# Mutating a nanobody against a MazF family transcriptional regulator

The target is a MazF family transcriptional regulator from *Acidiferrobacter* sp. SPIII_3.

Target sequence: MGAPAVGAVVLIPFPFSDLSGTKKRPALVLADVGRGDWVCAQITSNPYGDPVAVTLTEGDCVGGSLARTSYIRPGKLFTAHETLFVRVAASVREAILARVRHAVMALVQTGRLPVS

Starting nanobody, numbered sequentially along the chain: QVQLQESGGGLVQAGGSLRLSCAASRSISDLYSMNWYRQPPGMQRELVATIYREGSIKYADSVKGRFTISRDRARNTVYLQMNSLKPEDTGVYYCNAVLMGPGGLNTFSYWGQGTQVTVSS

Structure prediction before any mutation:
């Protein structure tokens, strides 16, 4: 039983959408906030038109892979306790982590989505 | 809100046993997990044992075979039986409860104030 590392892609249970509790969703671990809690960003298969989503492909991961192209959502942050982490599926490369960090920081600093 | 109160800590010689209890202020049947953490002197808090709502259990490698987590749902209490204690087990032991937030995107953690365990050589 070990602590996750920042940059890990973890699988977490998806409550309330499946009463059996069998579905797992990936999430990116971004920060240790102490006492077993971690700030994470949602990972989805559909970017939902999100202008700040960071694409995650097989080549962007080490120590494992996701089954398909996925999207890290910097605007979908949440706090999860480490006991929710079923397993570590992969880690993202530093370049991906840097892009996600930048997007999260920009959203928090400006308070709004970027426009193009 | 969940209030947690640990008890059962104390001073014990190496090789001895202690049983910690953690009483919850509400039903533990709805919680995602109940956990024991410890904080050794001068170190960060570390997860020791977990019991999940469905009954599965996990232990840190350093305590496997010596510690046993259990619960009594009727009394809303979680226990940690600690056998074959070593000086390295010295620390403050915290009870922790984890609840899944609405919509499943967040979790909430509740903590007791801790109970001191000191294992002398």
């Amino acid at each position: 039983m070990g602590a996750p590392a920042v940059g890990a892609v973890v699988l977490i249970p998806f409550p309330f959408s499946d009463l059996s509790g069998t579905k797992k969703r990936p999430a990116l671990v971004l920060a240790d906030v102490g006492r077993g809690d971690w700030v994470c960003a949602q990972i989805t298969s559909n970017p939902y038109g999100d202008p700040v989503a960071v694409t995650l492909t097989e080549g962007d991961c080490v120590g494992g892979s996701l089954a398909r192209t996925s999207y890290i959502r910097p605007g979908k942050l949440f706090t999860a306790h480490e006991t929710l982490f079923v397993r570590v599926a992969a880690s993202v490369r530093e370049a991906i982590l840097a892009r996600v960090r930048h997007a999260v920081m920009a959203l928090v600093q400006t308070g709004r989505l970027p426009v193009s | 809100q969940v209030q947690l109160q640990e008890s059962g800590g104390g001073l014990v010689q190496a090789g001895g046993s202690l049983r910690l209890s953690c009483a919850a202020s509400r039903s533990i049947s709805d919680l995602y997990s109940m956990n024991w953490y410890r904080q050794p002197p001068g170190m960060q808090r570390e997860l020791v044992a977990t019991i999940y709502r469905e009954g599965s259990i996990k232990y840190a490698d350093s305590v496997k075979g010596r510690f046993t987590i259990s619960r009594d749902r009727a009394r809303n209490t979680v226990y940690l039986q600690m056998n074959s204690l070593k000086p390295e087990d010295t620390g403050v032991y915290y009870c922790n409860a984890v609840l899944m937030g609405p919509g499943g995107l967040n979790t909430f953690s509740y903590w007791g104030q801790g109970t001191q365990v000191t294992v002398s050589s």

All structures and binding outcomes here are computed predictions, not measurements.

## p.Tyr52Asn

When p.Tyr52Asn is introduced into the starting design, predicted binding declines. Tyr52, in the binder's CDR2, rests against target Thr83 and hydrogen bonds to its backbone. Asparagine can also form hydrogen bonds, but it probably lacks the reach and flat surface to replace the ring. The variant has no reliable bound pose, and the starting design remains the running best.

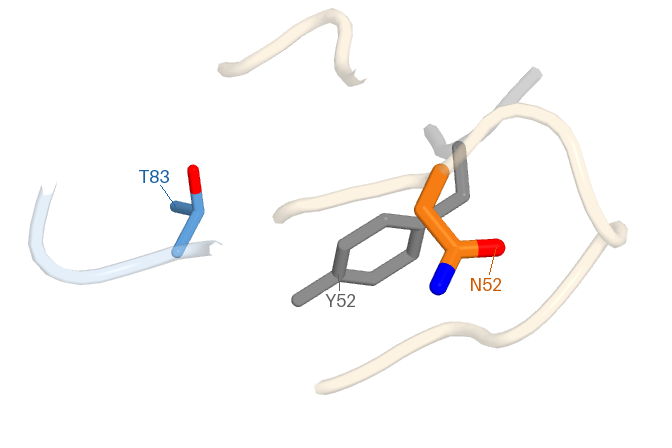
The p.Tyr52Asn site beside target Thr83, with the old side chain gray, the new one orange and the target blue. Throughout, dashed lines are the polar contacts of just the one model drawn; the description keeps to bonds found in a majority of the models.

## p.Ser109Ile

As a result of p.Ser109Ile, predicted affinity drops. Ser109, in the binder's CDR3, hydrogen bonds to target Asp37. Isoleucine removes the hydroxyl and would put a branched hydrocarbon beside a carboxylate. That is a plausible cost, although the variant's placement is too uncertain to confirm it.

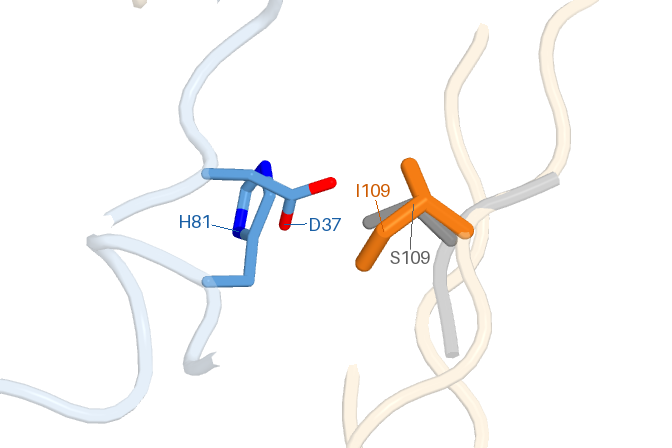
The p.Ser109Ile site with target Asp37 and His81.

## p.Tyr32Phe + p.Leu105Ile + p.Ser109Leu

The p.Tyr32Phe + p.Leu105Ile + p.Ser109Leu variant is predicted to bind the target worse. In the running best, CDR1 Tyr32 lies against target Pro13 and Leu84, while CDR3 Leu105 grazes target Gln42, Phe78 and Thr79. Both receive conservative replacements, so suspicion falls on another hydrophobic residue facing target Asp37. With three mutations and no dependable pose, though, the blame cannot be assigned.

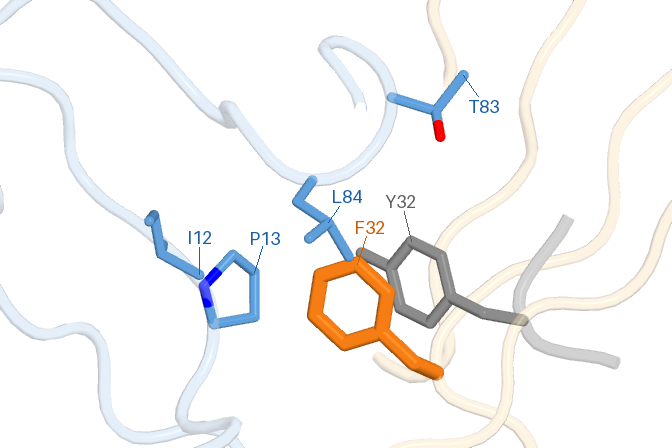
The p.Tyr32Phe site with target Ile12, Pro13, Thr83 and Leu84.

## p.Tyr32Asn + p.Tyr52Val + p.Pro102Met

When p.Tyr32Asn + p.Tyr52Val + p.Pro102Met is introduced into the running best, modelled binding declines. The binder gives up the rings that cover target Pro13, Leu84 and Thr83, whereas Pro102 in CDR3 has no stable contact to lose. Reduced packing is a reasonable guess, but the new side chains cannot be placed with confidence.

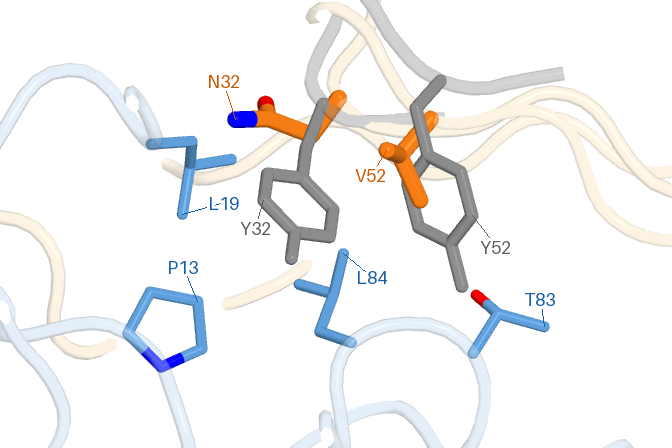
The p.Tyr32Asn and p.Tyr52Val sites with target Pro13, Leu19, Thr83 and Leu84.

## p.Tyr32Thr + p.Tyr59Phe + p.Asn106Arg

With p.Tyr32Thr + p.Tyr59Phe + p.Asn106Arg, some predicted affinity is lost. Beforehand, CDR2 Tyr59 only brushes target Met1, and CDR3 Asn106 hydrogen bonds to the backbone of target Thr79. Threonine at binder position 32 may cover target Pro13 and Leu84 poorly, or the long arginine may not fit. No trustworthy pose emerges to separate these possibilities.

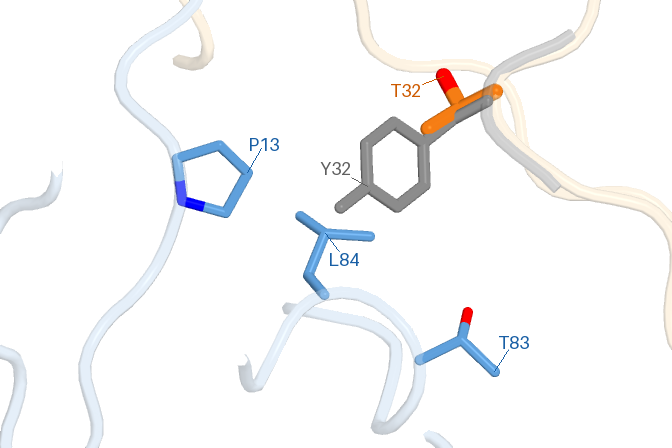
The p.Tyr32Thr site, with the variant laid onto the earlier design's pose, beside target Pro13, Thr83 and Leu84.

## p.Tyr59Thr + p.Leu105Pro + p.Thr107Ser

The p.Tyr59Thr + p.Leu105Pro + p.Thr107Ser variant is predicted to bind the target better, and becomes the running best. Where binder Leu105 only skims the surface, Pro105 settles against target Phe14 and Phe78. Proline pairs well with aromatic rings and may also stiffen CDR3.

Binder Ser107 keeps threonine's main-chain pairing with target Thr79, its hydrogen bond to the His81 backbone and its contact with Leu84. It gives up a further bond to the target's Thr79 backbone and the packing against Ala80. Binder position 59 still just grazes target Met1. The proline is the most tempting explanation, but no variant isolates it.

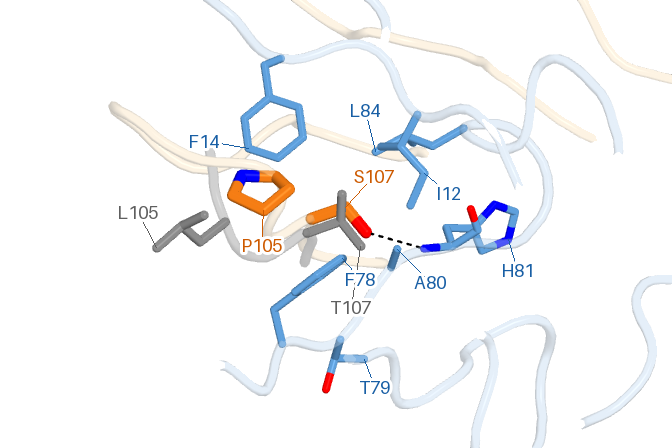
The p.Thr107Ser and p.Leu105Pro sites with target Phe14, Phe78, Thr79, His81 and Leu84 among the neighbours.

## p.Thr50Asn + p.Gly103Arg + p.Ser109Asn

When p.Thr50Asn + p.Gly103Arg + p.Ser109Asn is introduced into the new running best, computed binding declines. Before the change, CDR2 Thr50 sits against target Thr83 and CDR3 Gly103 skims target Pro15, while binder Ser109 now only lightly meets target Asp37 and His81. Every replacement is larger, so crowding is possible, though the variant has no convincing pose. The mutations are dropped.

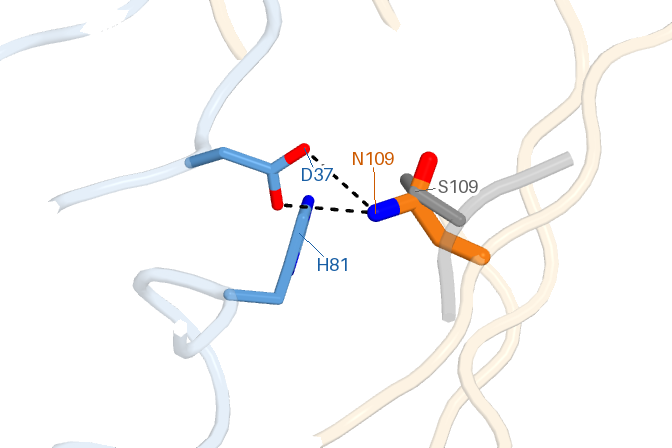
The p.Ser109Asn site with target Asp37 and His81.

## p.Met100Leu + p.Asn106Gly

As a result of p.Met100Leu + p.Asn106Gly, predicted affinity is gained, and both CDR3 mutations are carried forward. Binder Met100 lies along target Pro13, Phe14 and Pro15, whereas Leu100 meets target Leu84, a natural hydrophobic partner. Binder Gly106 loses asparagine's hydrogen bond to the target's Thr79 backbone and only brushes Phe78, Thr79, Ala80 and Leu84. The contacts alone do not explain the gain. Perhaps glycine lets the loop turn more easily after Pro105, or leucine costs less to immobilize than methionine.

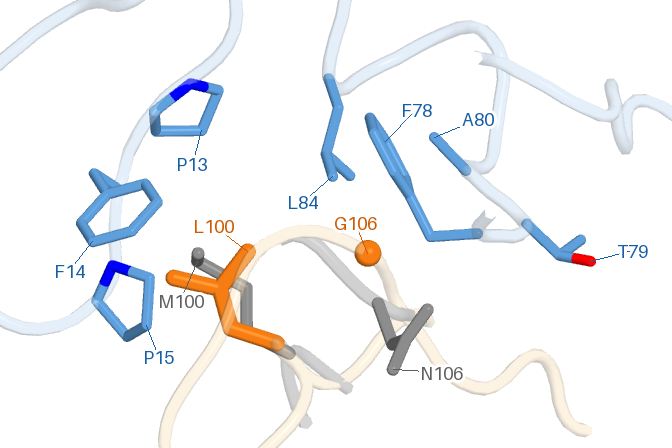
The p.Met100Leu and p.Asn106Gly sites with target Pro13 to Pro15, Phe78 to Ala80, and Leu84.

## p.Ser107Trp

The p.Ser107Trp variant is predicted to bind the target far worse. Binder Ser107 lies tight against a target strand, pairing with the main chain of Thr79, bonding to that of His81 and touching nearby Leu84. An indole probably cannot fit without prising the backbones apart, and no credible complex is found. Threonine and serine, both accommodated here, are small and carry a hydroxyl.

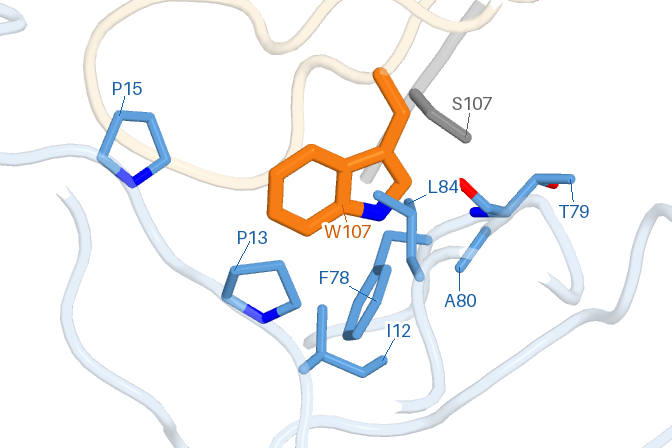
The p.Ser107Trp site with target Ile12, Pro13, Pro15, Phe78 to Ala80, and Leu84.

## p.Leu100Phe + p.Gly104Ser

When p.Leu100Phe + p.Gly104Ser is introduced into the running best, predicted binding declines sharply. Binder Leu100 leans on target Leu84, and Gly104 just reaches target Pro15. The rigid phenyl ring may be too bulky, or serine may disfavor a bend that glycine allows. The variant's pose is unreliable, and either mutation could be responsible.

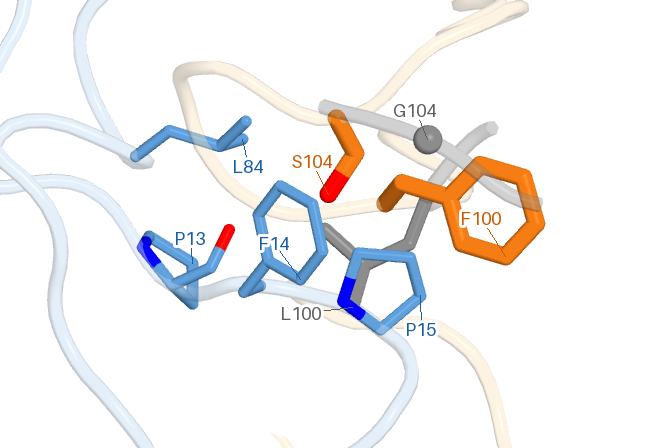
The p.Leu100Phe and p.Gly104Ser sites, laid onto the earlier design's pose, with target Pro13, Phe14, Pro15 and Leu84.

## p.Gly101Val

As a result of p.Gly101Val, predicted affinity rises greatly, and the variant becomes the running best. This single CDR3 mutation owns the gain, yet its contacts do not explain it: valine, like glycine, makes only glancing contact with target Pro15. A beta-branched residue restricts the backbone much more than glycine does, so it may help hold the loop in a shape that presents its neighbours to the target.

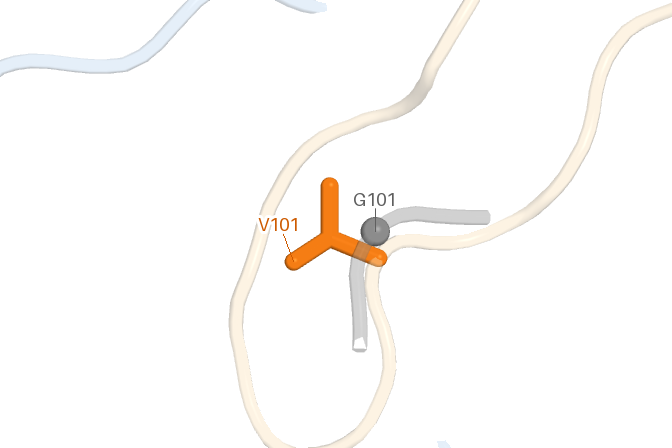
The p.Gly101Val site, with no target residue close enough to be drawn.

## p.Leu100Ala + p.Gly103Phe

The p.Leu100Ala + p.Gly103Phe variant is expected to bind the target far worse. In the running best, binder Leu100 nestles against target Pro13 and Leu84, and alanine keeps neither contact. Binder Phe103 reaches target Phe16 and Ser17, where glycine only skims Phe14 and Pro15. The new packing may fail to repay the loss of leucine, or the ring may itself distort the loop.

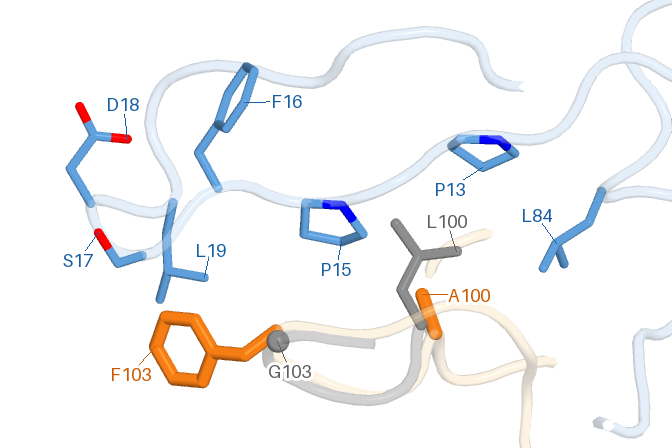
The p.Gly103Phe and p.Leu100Ala sites with target Pro13, Pro15 to Leu19, and Leu84.

## p.Asp30Glu + p.Thr59Tyr + p.Phe108Tyr

When p.Asp30Glu + p.Thr59Tyr + p.Phe108Tyr is introduced, modelled binding holds steady, and the running best is unchanged. Binder positions 30 in CDR1 and 108 in CDR3 have no lasting target contact before or after. Restoring Tyr59 loses only a faint touch on target Met1, which suggests that threonine there contributes little to the earlier gain.

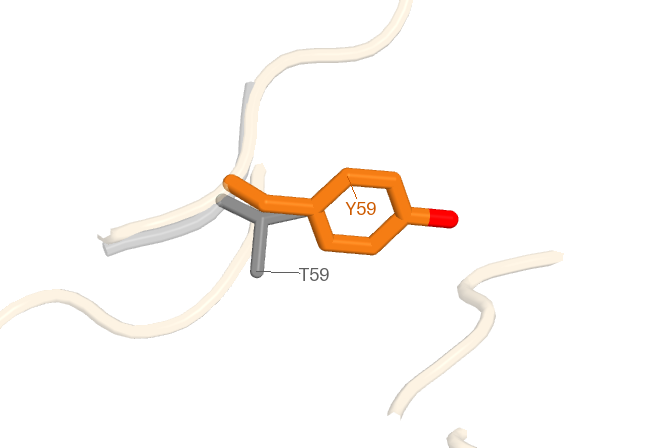
The p.Thr59Tyr site, with no target residue near enough to show.

## p.Glu54Asp

As a result of p.Glu54Asp, predicted affinity is neither gained nor lost. The mutation shortens a CDR2 side chain while preserving its charge, and neither form engages the target consistently, which probably accounts for the indifference. The binder keeps Glu54.

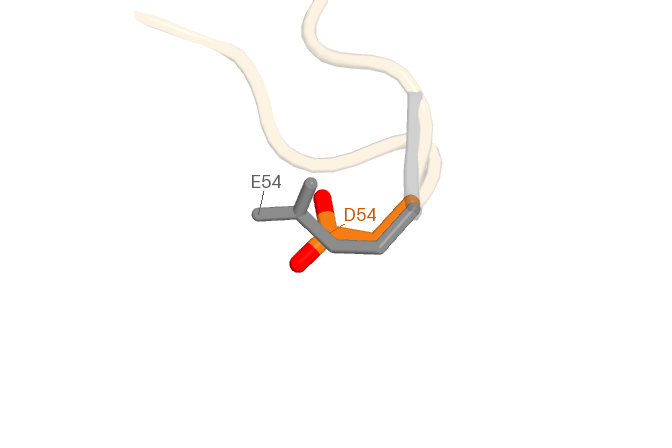
The p.Glu54Asp site, with no target residue within drawing range.

## p.Leu31Phe + p.Leu99Arg

The p.Leu31Phe + p.Leu99Arg variant is predicted to bind the target about as well, and is not kept. Neither CDR1 position 31 nor CDR3 position 99 holds a target contact, with the old side chain or the new. Elsewhere, binder Tyr52 regains its starting hydrogen bond to the backbone of target Thr83, without evident benefit.

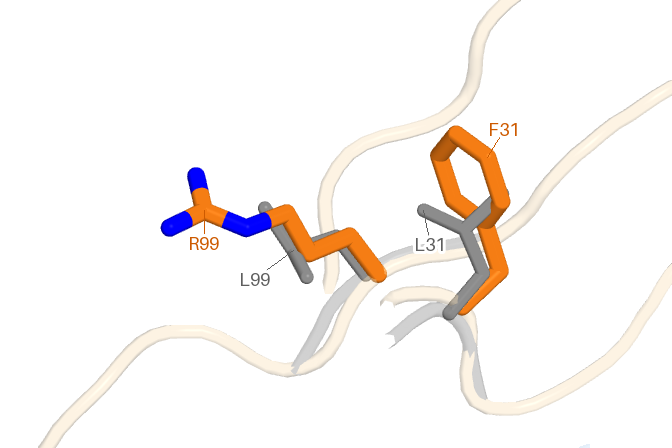
The p.Leu31Phe and p.Leu99Arg sites, with no target residue close enough to appear.

## p.Leu99Glu

When p.Leu99Glu is introduced into the running best, computed binding holds steady, so leucine stays. Glutamate likewise finds no stable partner, and the bond from binder Tyr52 to the target's Thr83 backbone again returns. Hydrophobic, positive and negative residues all seem tolerated at binder position 99, as expected of a side chain outside the interface.

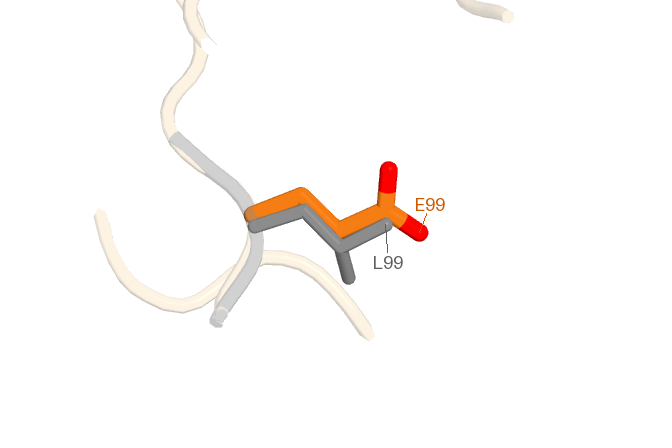
The p.Leu99Glu site, with no target residue near enough to be drawn.

## The final design

The overall best carries p.Tyr59Thr + p.Met100Leu + p.Gly101Val + p.Leu105Pro + p.Asn106Gly + p.Thr107Ser. It is predicted to bind far better than the starting design, with a confidently modelled interface.

Final sequence: QVQLQESGGGLVQAGGSLRLSCAASRSISDLYSMNWYRQPPGMQRELVATIYREGSIKTADSVKGRFTISRDRARNTVYLQMNSLKPEDTGVYYCNAVLLVPGGPGSFSYWGQGTQVTVSS

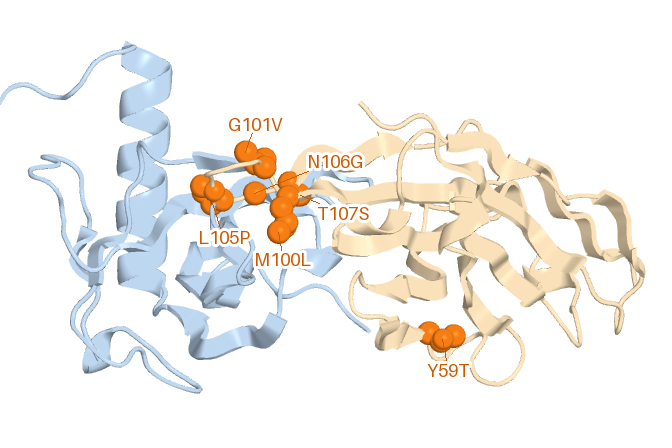
The whole final complex, with the target pale blue, the binder pale orange and side chains that differ from the start as orange spheres.

## What this target wants from a binder

The predictions favor a CDR3 that pairs with the target's backbone at Thr79 and covers the hydrophobic surface around it. That means a small hydroxyl-bearing residue at binder position 107, a medium aliphatic one at 100 against target Pro13 and Leu84, and proline at 105 against target Phe14, Gln42 and Phe78. Binder Gly106 accompanies these, although all four arrive in combined mutations. Val101 is the only isolated improvement, and probably acts through loop shape.

Around this core, the favored designs keep binder Tyr32 over target Pro13 and Leu84, Tyr52 and Thr50 against target Thr83, and a small hydrogen bond donor, Ser109, facing target Asp37. Other contacts are never tested by mutation. Binder Tyr37, Asn96 and Val98 surround target His81, with Tyr37 also bonding to target Glu82 and Ser33 to target Thr83. Binder Leu47 and Lys58 meet target Met1, and Trp111 lies against target Arg35, which also has the like-charged binder Arg45 nearby.

The predictions argue most directly against tryptophan at binder position 107, isoleucine at 109 and asparagine at 52. Combined mutations also caution against replacing Tyr32, making Leu100 aromatic or very small, and adding side chains at Gly103 or Gly104. The changes tried at binder positions 30, 31, 54, 99 and 108 leave predicted binding about where it is.